# Nanobody mutations at the surface of a DUF1858 protein

Target, a DUF1858 domain-containing protein from Paenibacillus (possibly a single domain of it): MNKTLDLTKTVFDLCATDPEIIRIMQSLGFEQIANPVLLNTAGRIMTIPRGAKARGIDMDVIMDTFEREGYHVIGKEGNRNE

Starting nanobody (VHH): QVQLQESGGGSVQAGGSLRLSCVASGSISRTHITDWYRQAPGKQRELVAGISSSGRITYGDFVKGRFTISRDNAKNTVYLQMDSLKPEDTAVYYCAAILVTSGRRAGRYWGHGTQVTVSS

The two are predicted to dock like this:
Amino acid sequence: MNKTLDLTKTVFDLCATDPEIIRIMQSLGFEQIANPVLLNTAGRIMTIPRGAKARGIDMDVIMDTFEREGYHVIGKEGNRNE
Amino acid sequence: QVQLQESGGGSVQAGGSLRLSCVASGSISRTHITDWYRQAPGKQRELVAGISSSGRITYGDFVKGRFTISRDNAKNTVYLQMDSLKPEDTAVYYCAAILVTSGRRAGRYWGHGTQVTVSS
């Protein structure tokens, strides 16, 4: 299967499509991202770029990590300031 | 505090071999990526090889099978075996990594670099 990370999607939608995305984000320091209560509430409006900004993690670190795990990252255009 | 230390650089004749080592030290909870980059004077830094935590390996197009990246997790060391060296491989080689420190957020770290000189 092709692996895609769409940065415009909410964390909830990403988890519903590919839960491995959530596991990788946890390992990058997003410890609460897999919490099912938060995923079903805050996660319905949160995106990876917004979460990265909130935690002070550079988006290029996140994108490089996913690309090296075989993901095709899309939706980058509006996220350079994240 | 995290440190990356390169070793194994030096001078060699064209066609020769060198093995570079990158040792990571400090309070590291997870390593996501370890890469080798190189930069010759006046040129842009370019990826030579990288290895991810899952073991996925990437090589720059110019490598063409001449270099091999490998990892020894017990020693926290990543190697770059460079064979069939050419004068155009002359550059400073840098180890770089994406790491998480003691459960903290992920970050990118760079070594000091090691000079590789290939003479014809």

The site comprised target helical residues R23, Q26–L28, R55, D60, V61, D64, T65, R68 and E69, with loop residues G29, G56 and I57. All structures and outcomes described here were computed, and none was measured experimentally. Numbering runs sequentially along each chain rather than by an antibody scheme. Each trial mutated the incumbent, the best binder up to that point, and was compared with it. Residues belong to the binder unless assigned to the target.

## CDR2 and the charged helix

Trial 1, R30→Y + S52→H + R56→H, scored far below the starting design. R30 had rested on target S27, while S52 hydrogen-bonded to target E69 and R56 lay against it. The variant had no reliable pose, so the effect of each new ring was unknown.

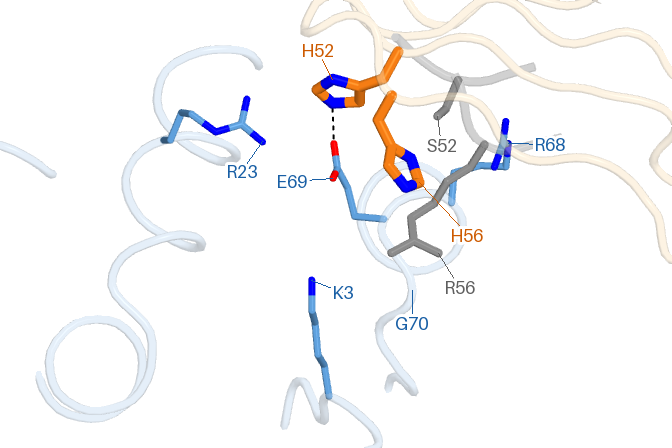
S52→H and R56→H near target R68 and E69, with old side chains gray, new ones orange and target residues blue. Each close-up shows one of several predicted models, with close polar atoms joined by dashes; the text counts only contacts that most of the models share.

In trial 2, D35→Y + R105→V + R108→D made the modelled interaction much weaker. D35 and R108 had formed salt bridges with target R68 and D64, respectively, and R105 had hydrogen-bonded to the target G56 backbone. No dependable pose emerged, plausibly because the charge pairs were removed and D108 would repel target D64.

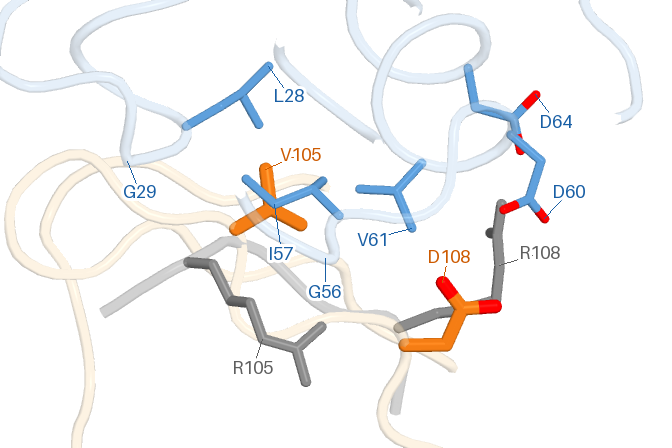
R105→V and R108→D, overlaid on the earlier pose, near target G56, I57 and D64.

S53→Y + R56→W + I98→W, in trial 3, was predicted to destabilize the complex greatly. S53 and R56 had bordered target E69, and I98 had sat against target V61. The large aromatics may have crowded these surfaces, but the variant's placement was too uncertain to tell.

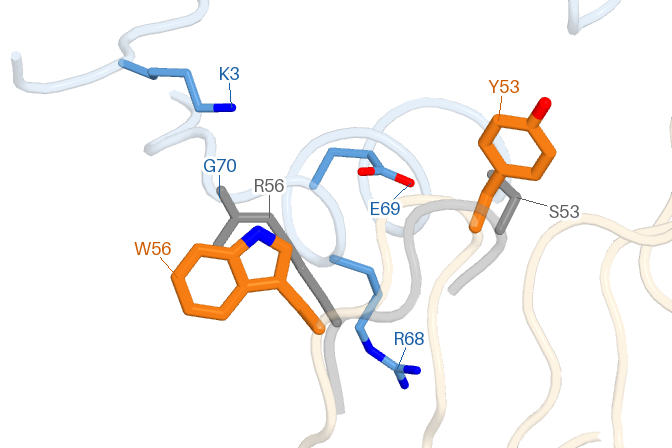
R56→W and S53→Y, overlaid on the earlier pose, near target R68 and E69.

## CDR1 and the S27–L28 patch

Trial 4, H32→L + R56→T + R104→G, scored above the starting design and became the incumbent. L32 kept the histidine's packing on target S27 and L28, but lost its hydrogen bond to the S27 backbone and its contact with target T65. T56 only grazed the target, while the G104 backbone gained a hydrogen bond to target R55. R30 also gained a hydrogen bond to the target Q26 backbone and a salt bridge with target E31. Leucine may suit the nonpolar target L28, although no single mutation could be credited.

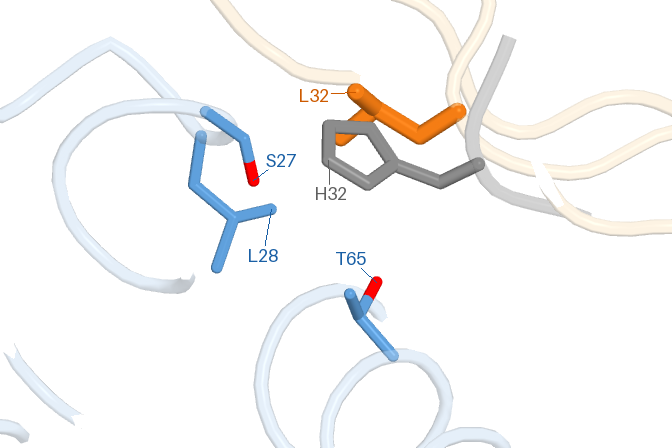
H32→L beside target S27, L28 and T65.

With R30→Q + V100→I + G107→W in trial 5, the modelled interaction became far weaker. R30 had bonded to target Q26, S27 and E31, V100 had lain on target L28, and G107 had skirted target V61. No credible pose was found; lost charge and added bulk were both possible causes.

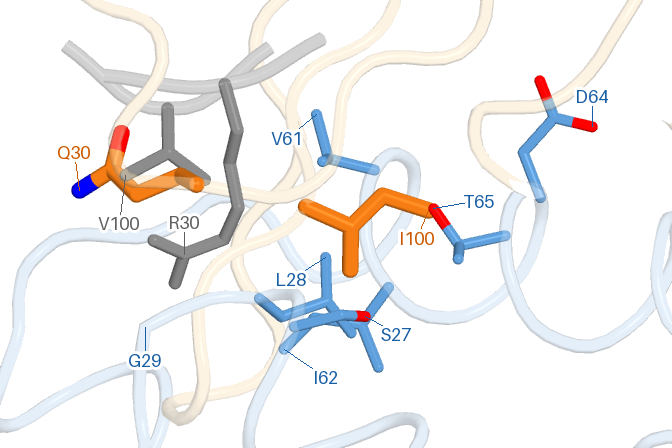
R30→Q and V100→I, overlaid on the earlier pose, near target S27 and L28.

Trial 6, R30→Y alone, scored far below the incumbent. Tyrosine kept the packing and hydrogen bond at target S27 but lost the links to target Q26 and E31. V100 and A106 also lost packing on target L28 and I57, respectively. Arginine's reach and multiple hydrogen-bond donors probably fitted this edge better than a rigid, neutral ring.

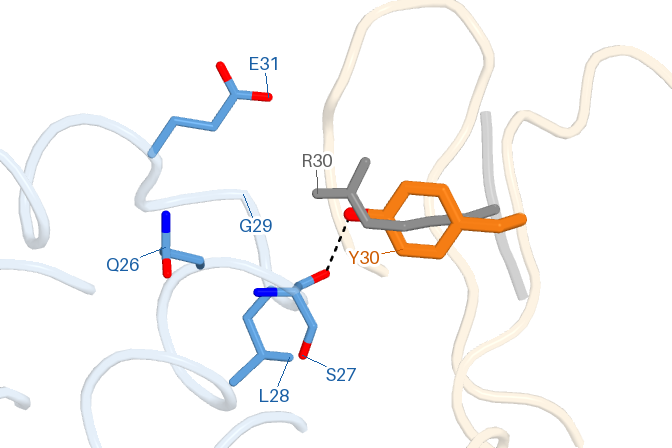
R30→Y beside target Q26, S27 and E31.

## Around target R68 and V61

S52→N, in trial 7, was predicted to stabilize the complex and was carried forward. In the incumbent, S52 had only brushed target E69, whereas N52 hydrogen-bonded to the target R68 backbone. The longer amide apparently reached a partner that serine could not, outweighing the loss of I33's packing on target T65.

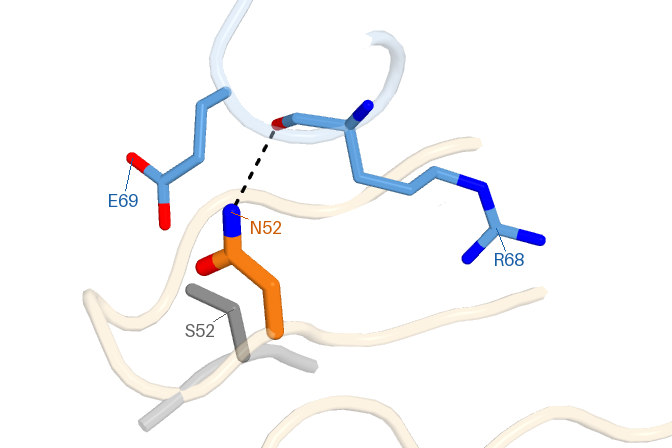
S52→N beside target R68 and E69.

In trial 8, I51→Y + S53→H + G104→A scored far below the incumbent. Y51 made slight contact with target R68. H53 hydrogen-bonded to target S27 and E69, where serine had hardly reached the target, and A104 retained the backbone bond to target R55. These contacts did not explain the decline.

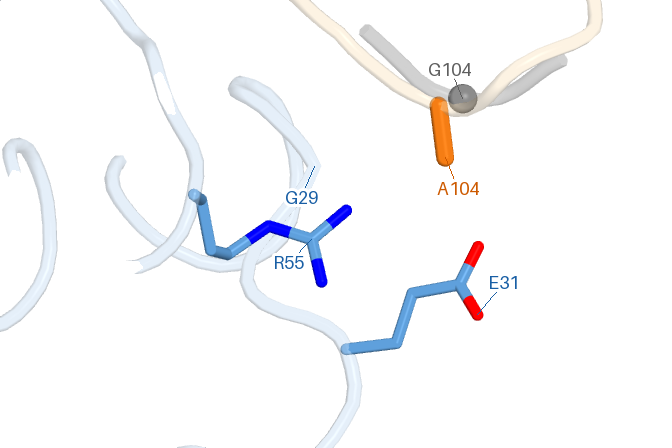
G104→A near target G29, E31 and R55.

The S54→H + G107→I + R108→Y variant of trial 9 was predicted to be much less stable in complex. S54 and G107 had only skimmed target E69 and V61, but R108 had paired with target D64. Tyrosine cannot form that salt bridge, which may have contributed to the absence of a reliable pose.

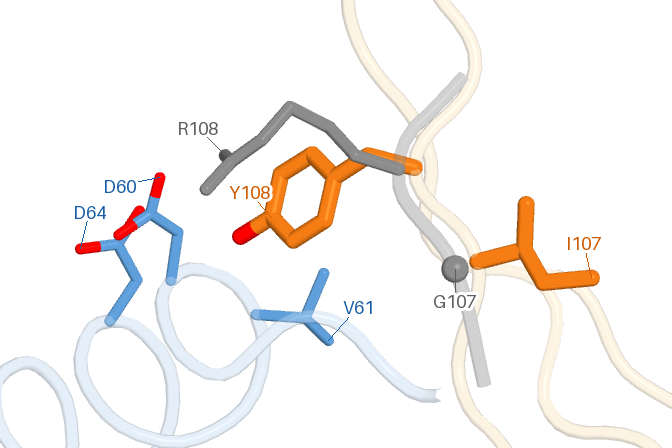
R108→Y and G107→I, overlaid on the earlier pose, near target V61 and D64.

Trial 10, L32→Y + I33→Y + G104→E, greatly weakened the modelled interaction. Y32 packed on target L28 and V61 instead of S27 and L28. Y33 kept contact with target R68 and added S27 and T65, while E104 lost the bond to target R55. The binder shifted, possibly to accommodate the rings, and N52 lost its hydrogen bond to target R68.

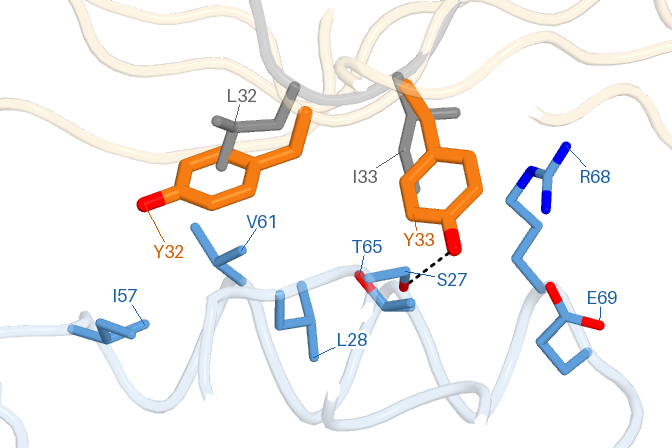
L32→Y and I33→Y near target S27, L28, V61 and R68, with the old binder overlaid on the new pose.

## CDR3 and the L28–I57 surface

R30→T + V100→L + A106→L scored below the incumbent in trial 11. T30 lost arginine's bonds to target Q26 and S27, and L100 lay on target G29 rather than L28. L106 added target V61 to alanine's contacts with L28 and I57, but G104 lost its bond to target R55. The extra nonpolar packing seemingly could not offset the polar losses.

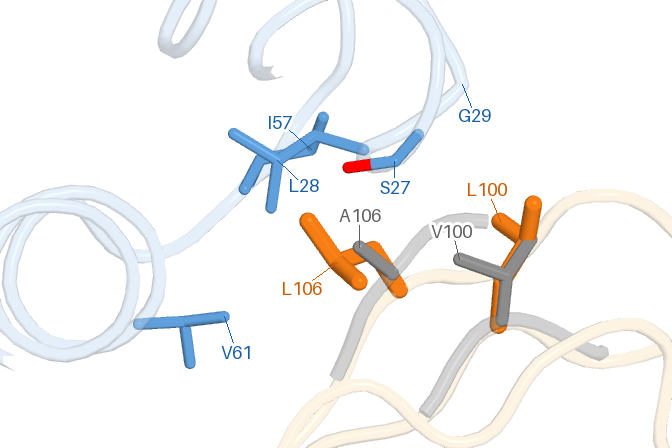
A106→L and V100→L near target L28, G29, I57 and V61.

Trial 12, N52→S + V100→T + G104→R, was predicted to destabilize the complex substantially. S52 bonded to target E69 in place of the R68 backbone, T100 gave up valine's packing on target L28, and R104 exchanged the bond to target R55 for a salt bridge with target E31. Reversing the favorable mutation of trial 7 probably contributed.

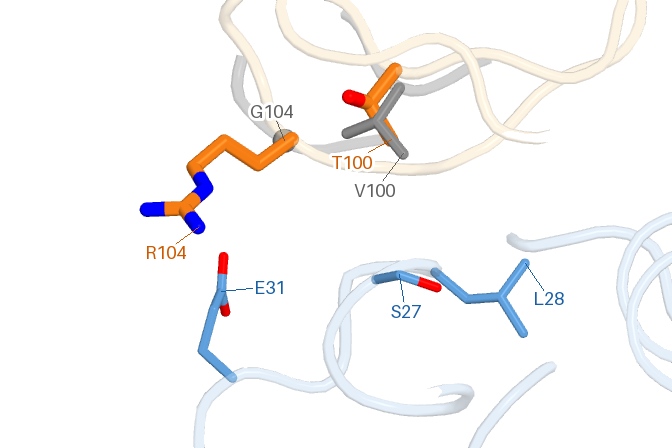
G104→R and V100→T near target S27, L28 and E31.

## The salt bridges to target R68 and D64

In trial 13, D35→E + N52→M + G107→T left the modelled interaction far weaker. D35 and N52 had both held target R68, and G107 had lain near target V61. Glutamate keeps the charge but changes its reach, and methionine cannot replace an amide's hydrogen bond. Either might explain why no trustworthy pose appeared.

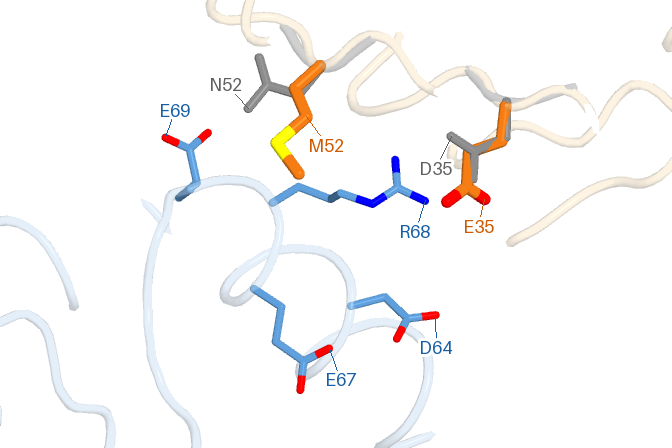
N52→M and D35→E, overlaid on the earlier pose, near target R68 and E69.

Trial 14, D35→N + N52→M + I98→V, also scored far below the incumbent. It removed the charge facing target R68 and the amide bonded to its backbone, and shortened the side chain on target V61. The pose was again uncertain. Because N52→M was shared with trial 13, neither result isolated position 35.

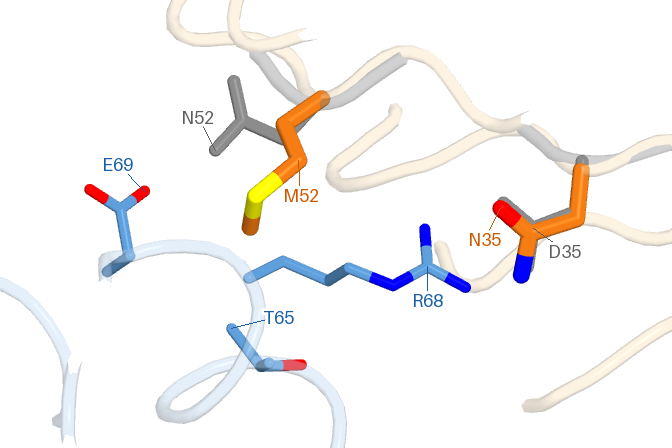
N52→M and D35→N, overlaid on the earlier pose, near target T65, R68 and E69.

For I33→R + G104→L + R108→P, in trial 15, a large destabilization was predicted. The original residues had contacted target R68, R55 and D64, respectively, and the variant could not be placed with confidence. R33 would put like charges together, while proline would remove a salt bridge and constrain CDR3.

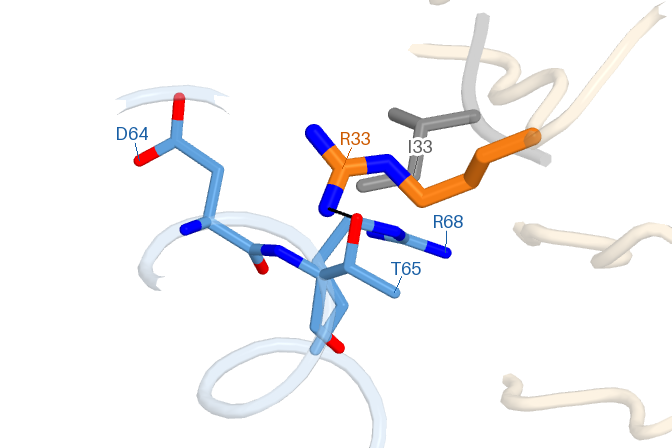
I33→R near target D64, T65 and R68.

## The CDR1 and CDR3 loops

Trial 16, T31→I + G103→S + G107→R, strengthened the modelled interaction and supplied the next incumbent. Positions 31 and 103 had no persistent target contact before or after, and R107, like glycine, only grazed target V61. Elsewhere, R105 gained packing on target I57, and A106 formed a backbone-to-backbone hydrogen bond with target L28. V100, G104 and A106 lost interactions with target L28, R55 and I57, respectively. The benefit may have come indirectly, through a reseating of CDR3.

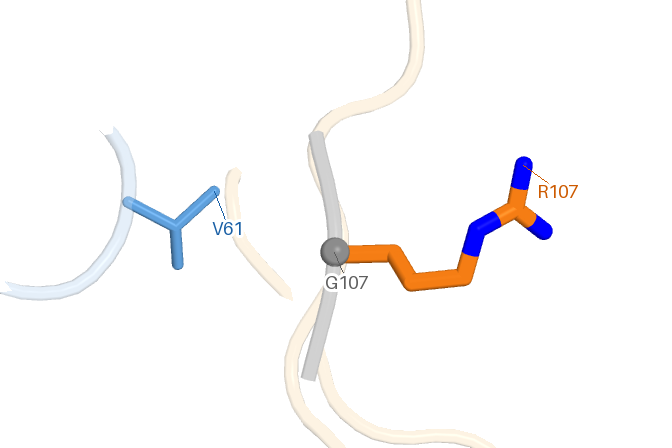
G107→R beside target V61.

L32→N, in trial 17, scored below the incumbent. Asparagine gained a hydrogen bond to the target S27 backbone but lost leucine's packing on target S27 and L28. Nonpolar contact therefore seemed more valuable here than that bond.

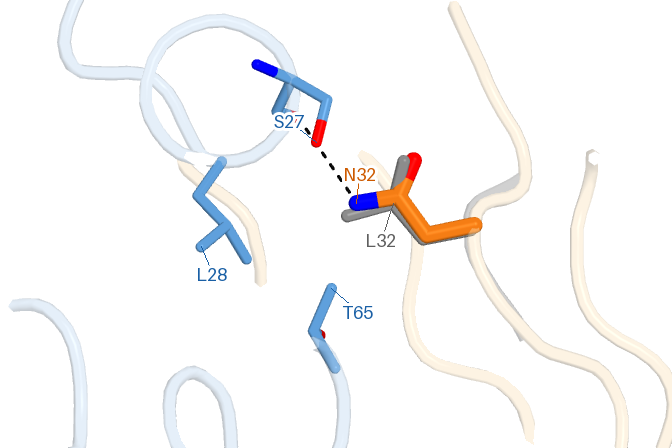
L32→N beside target S27, L28 and T65.

G104→H, in trial 18, left the modelled interaction essentially unchanged and was not retained. Both residues made only glancing contact with target L28, G29 and R55, to which histidine added target E31. The position appeared peripheral in this incumbent.

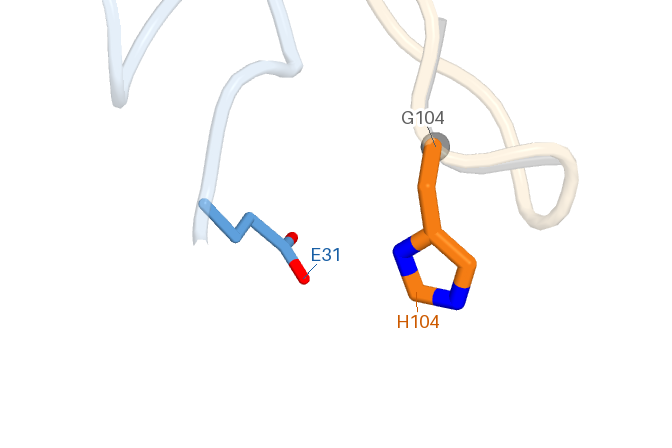
G104→H near target E31.

Trial 19, L32→P + I33→F + N52→L, made the modelled interaction much weaker. L32 had covered target S27 and L28, I33 had lain on target T65 and R68, and N52 had bonded to the R68 backbone. No reliable pose remained; proline may have distorted CDR1, and leucine offered no hydrogen-bonding side chain.

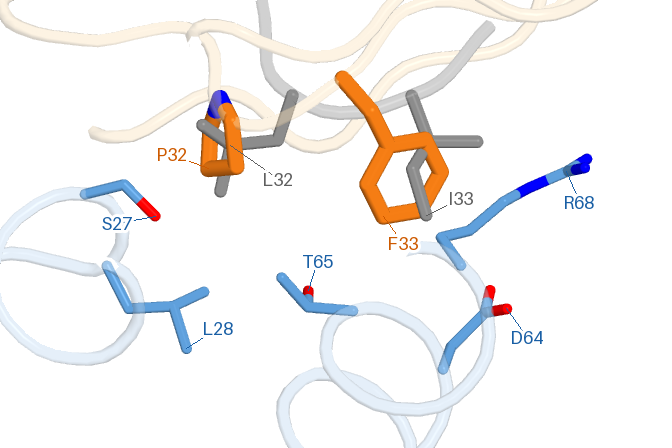
I33→F and L32→P near target S27, L28, T65 and R68.

## The interface as a whole

The best design came from trial 16 and carried T31→I + H32→L + S52→N + R56→T + G103→S + R104→G + G107→R. It scored far above the starting nanobody, and its interface was predicted with confidence.

Final sequence: QVQLQESGGGSVQAGGSLRLSCVASGSISRILITDWYRQAPGKQRELVAGINSSGTITYGDFVKGRFTISRDNAKNTVYLQMDSLKPEDTAVYYCAAILVTSSGRARRYWGHGTQVTVSS

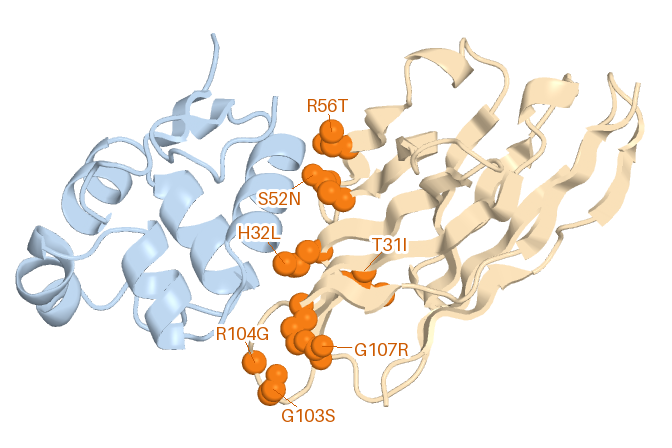
The whole final complex, with the target pale blue, the binder pale orange and side chains that differ from the start as orange spheres.

The predictions favored arginine at binder position 30 for the target Q26–S27 backbone, leucine at 32 for target S27 and L28, and asparagine at 52 for the target R68 backbone. Single mutations supported each preference.

The modelled interface also rested on opposite charges, with D35 facing target R68 and R108 facing target D64, and on aliphatic packing, with I33 on target T65 and R68 and I98 on target V61. The small, polar S54 bonded to target E69, R105 engaged the target R55 backbone and I57, and A106 bonded through its backbone to target L28. These positions were only mutated in combinations, so their individual requirements were less certain.

The predictions argued against tyrosine at 30, asparagine at 32 and, more tentatively, disturbing either salt bridge or introducing several bulky side chains at once. They favored keeping nonpolar cover on target L28 together with the hydrogen bonds to the target backbone on either side of the site.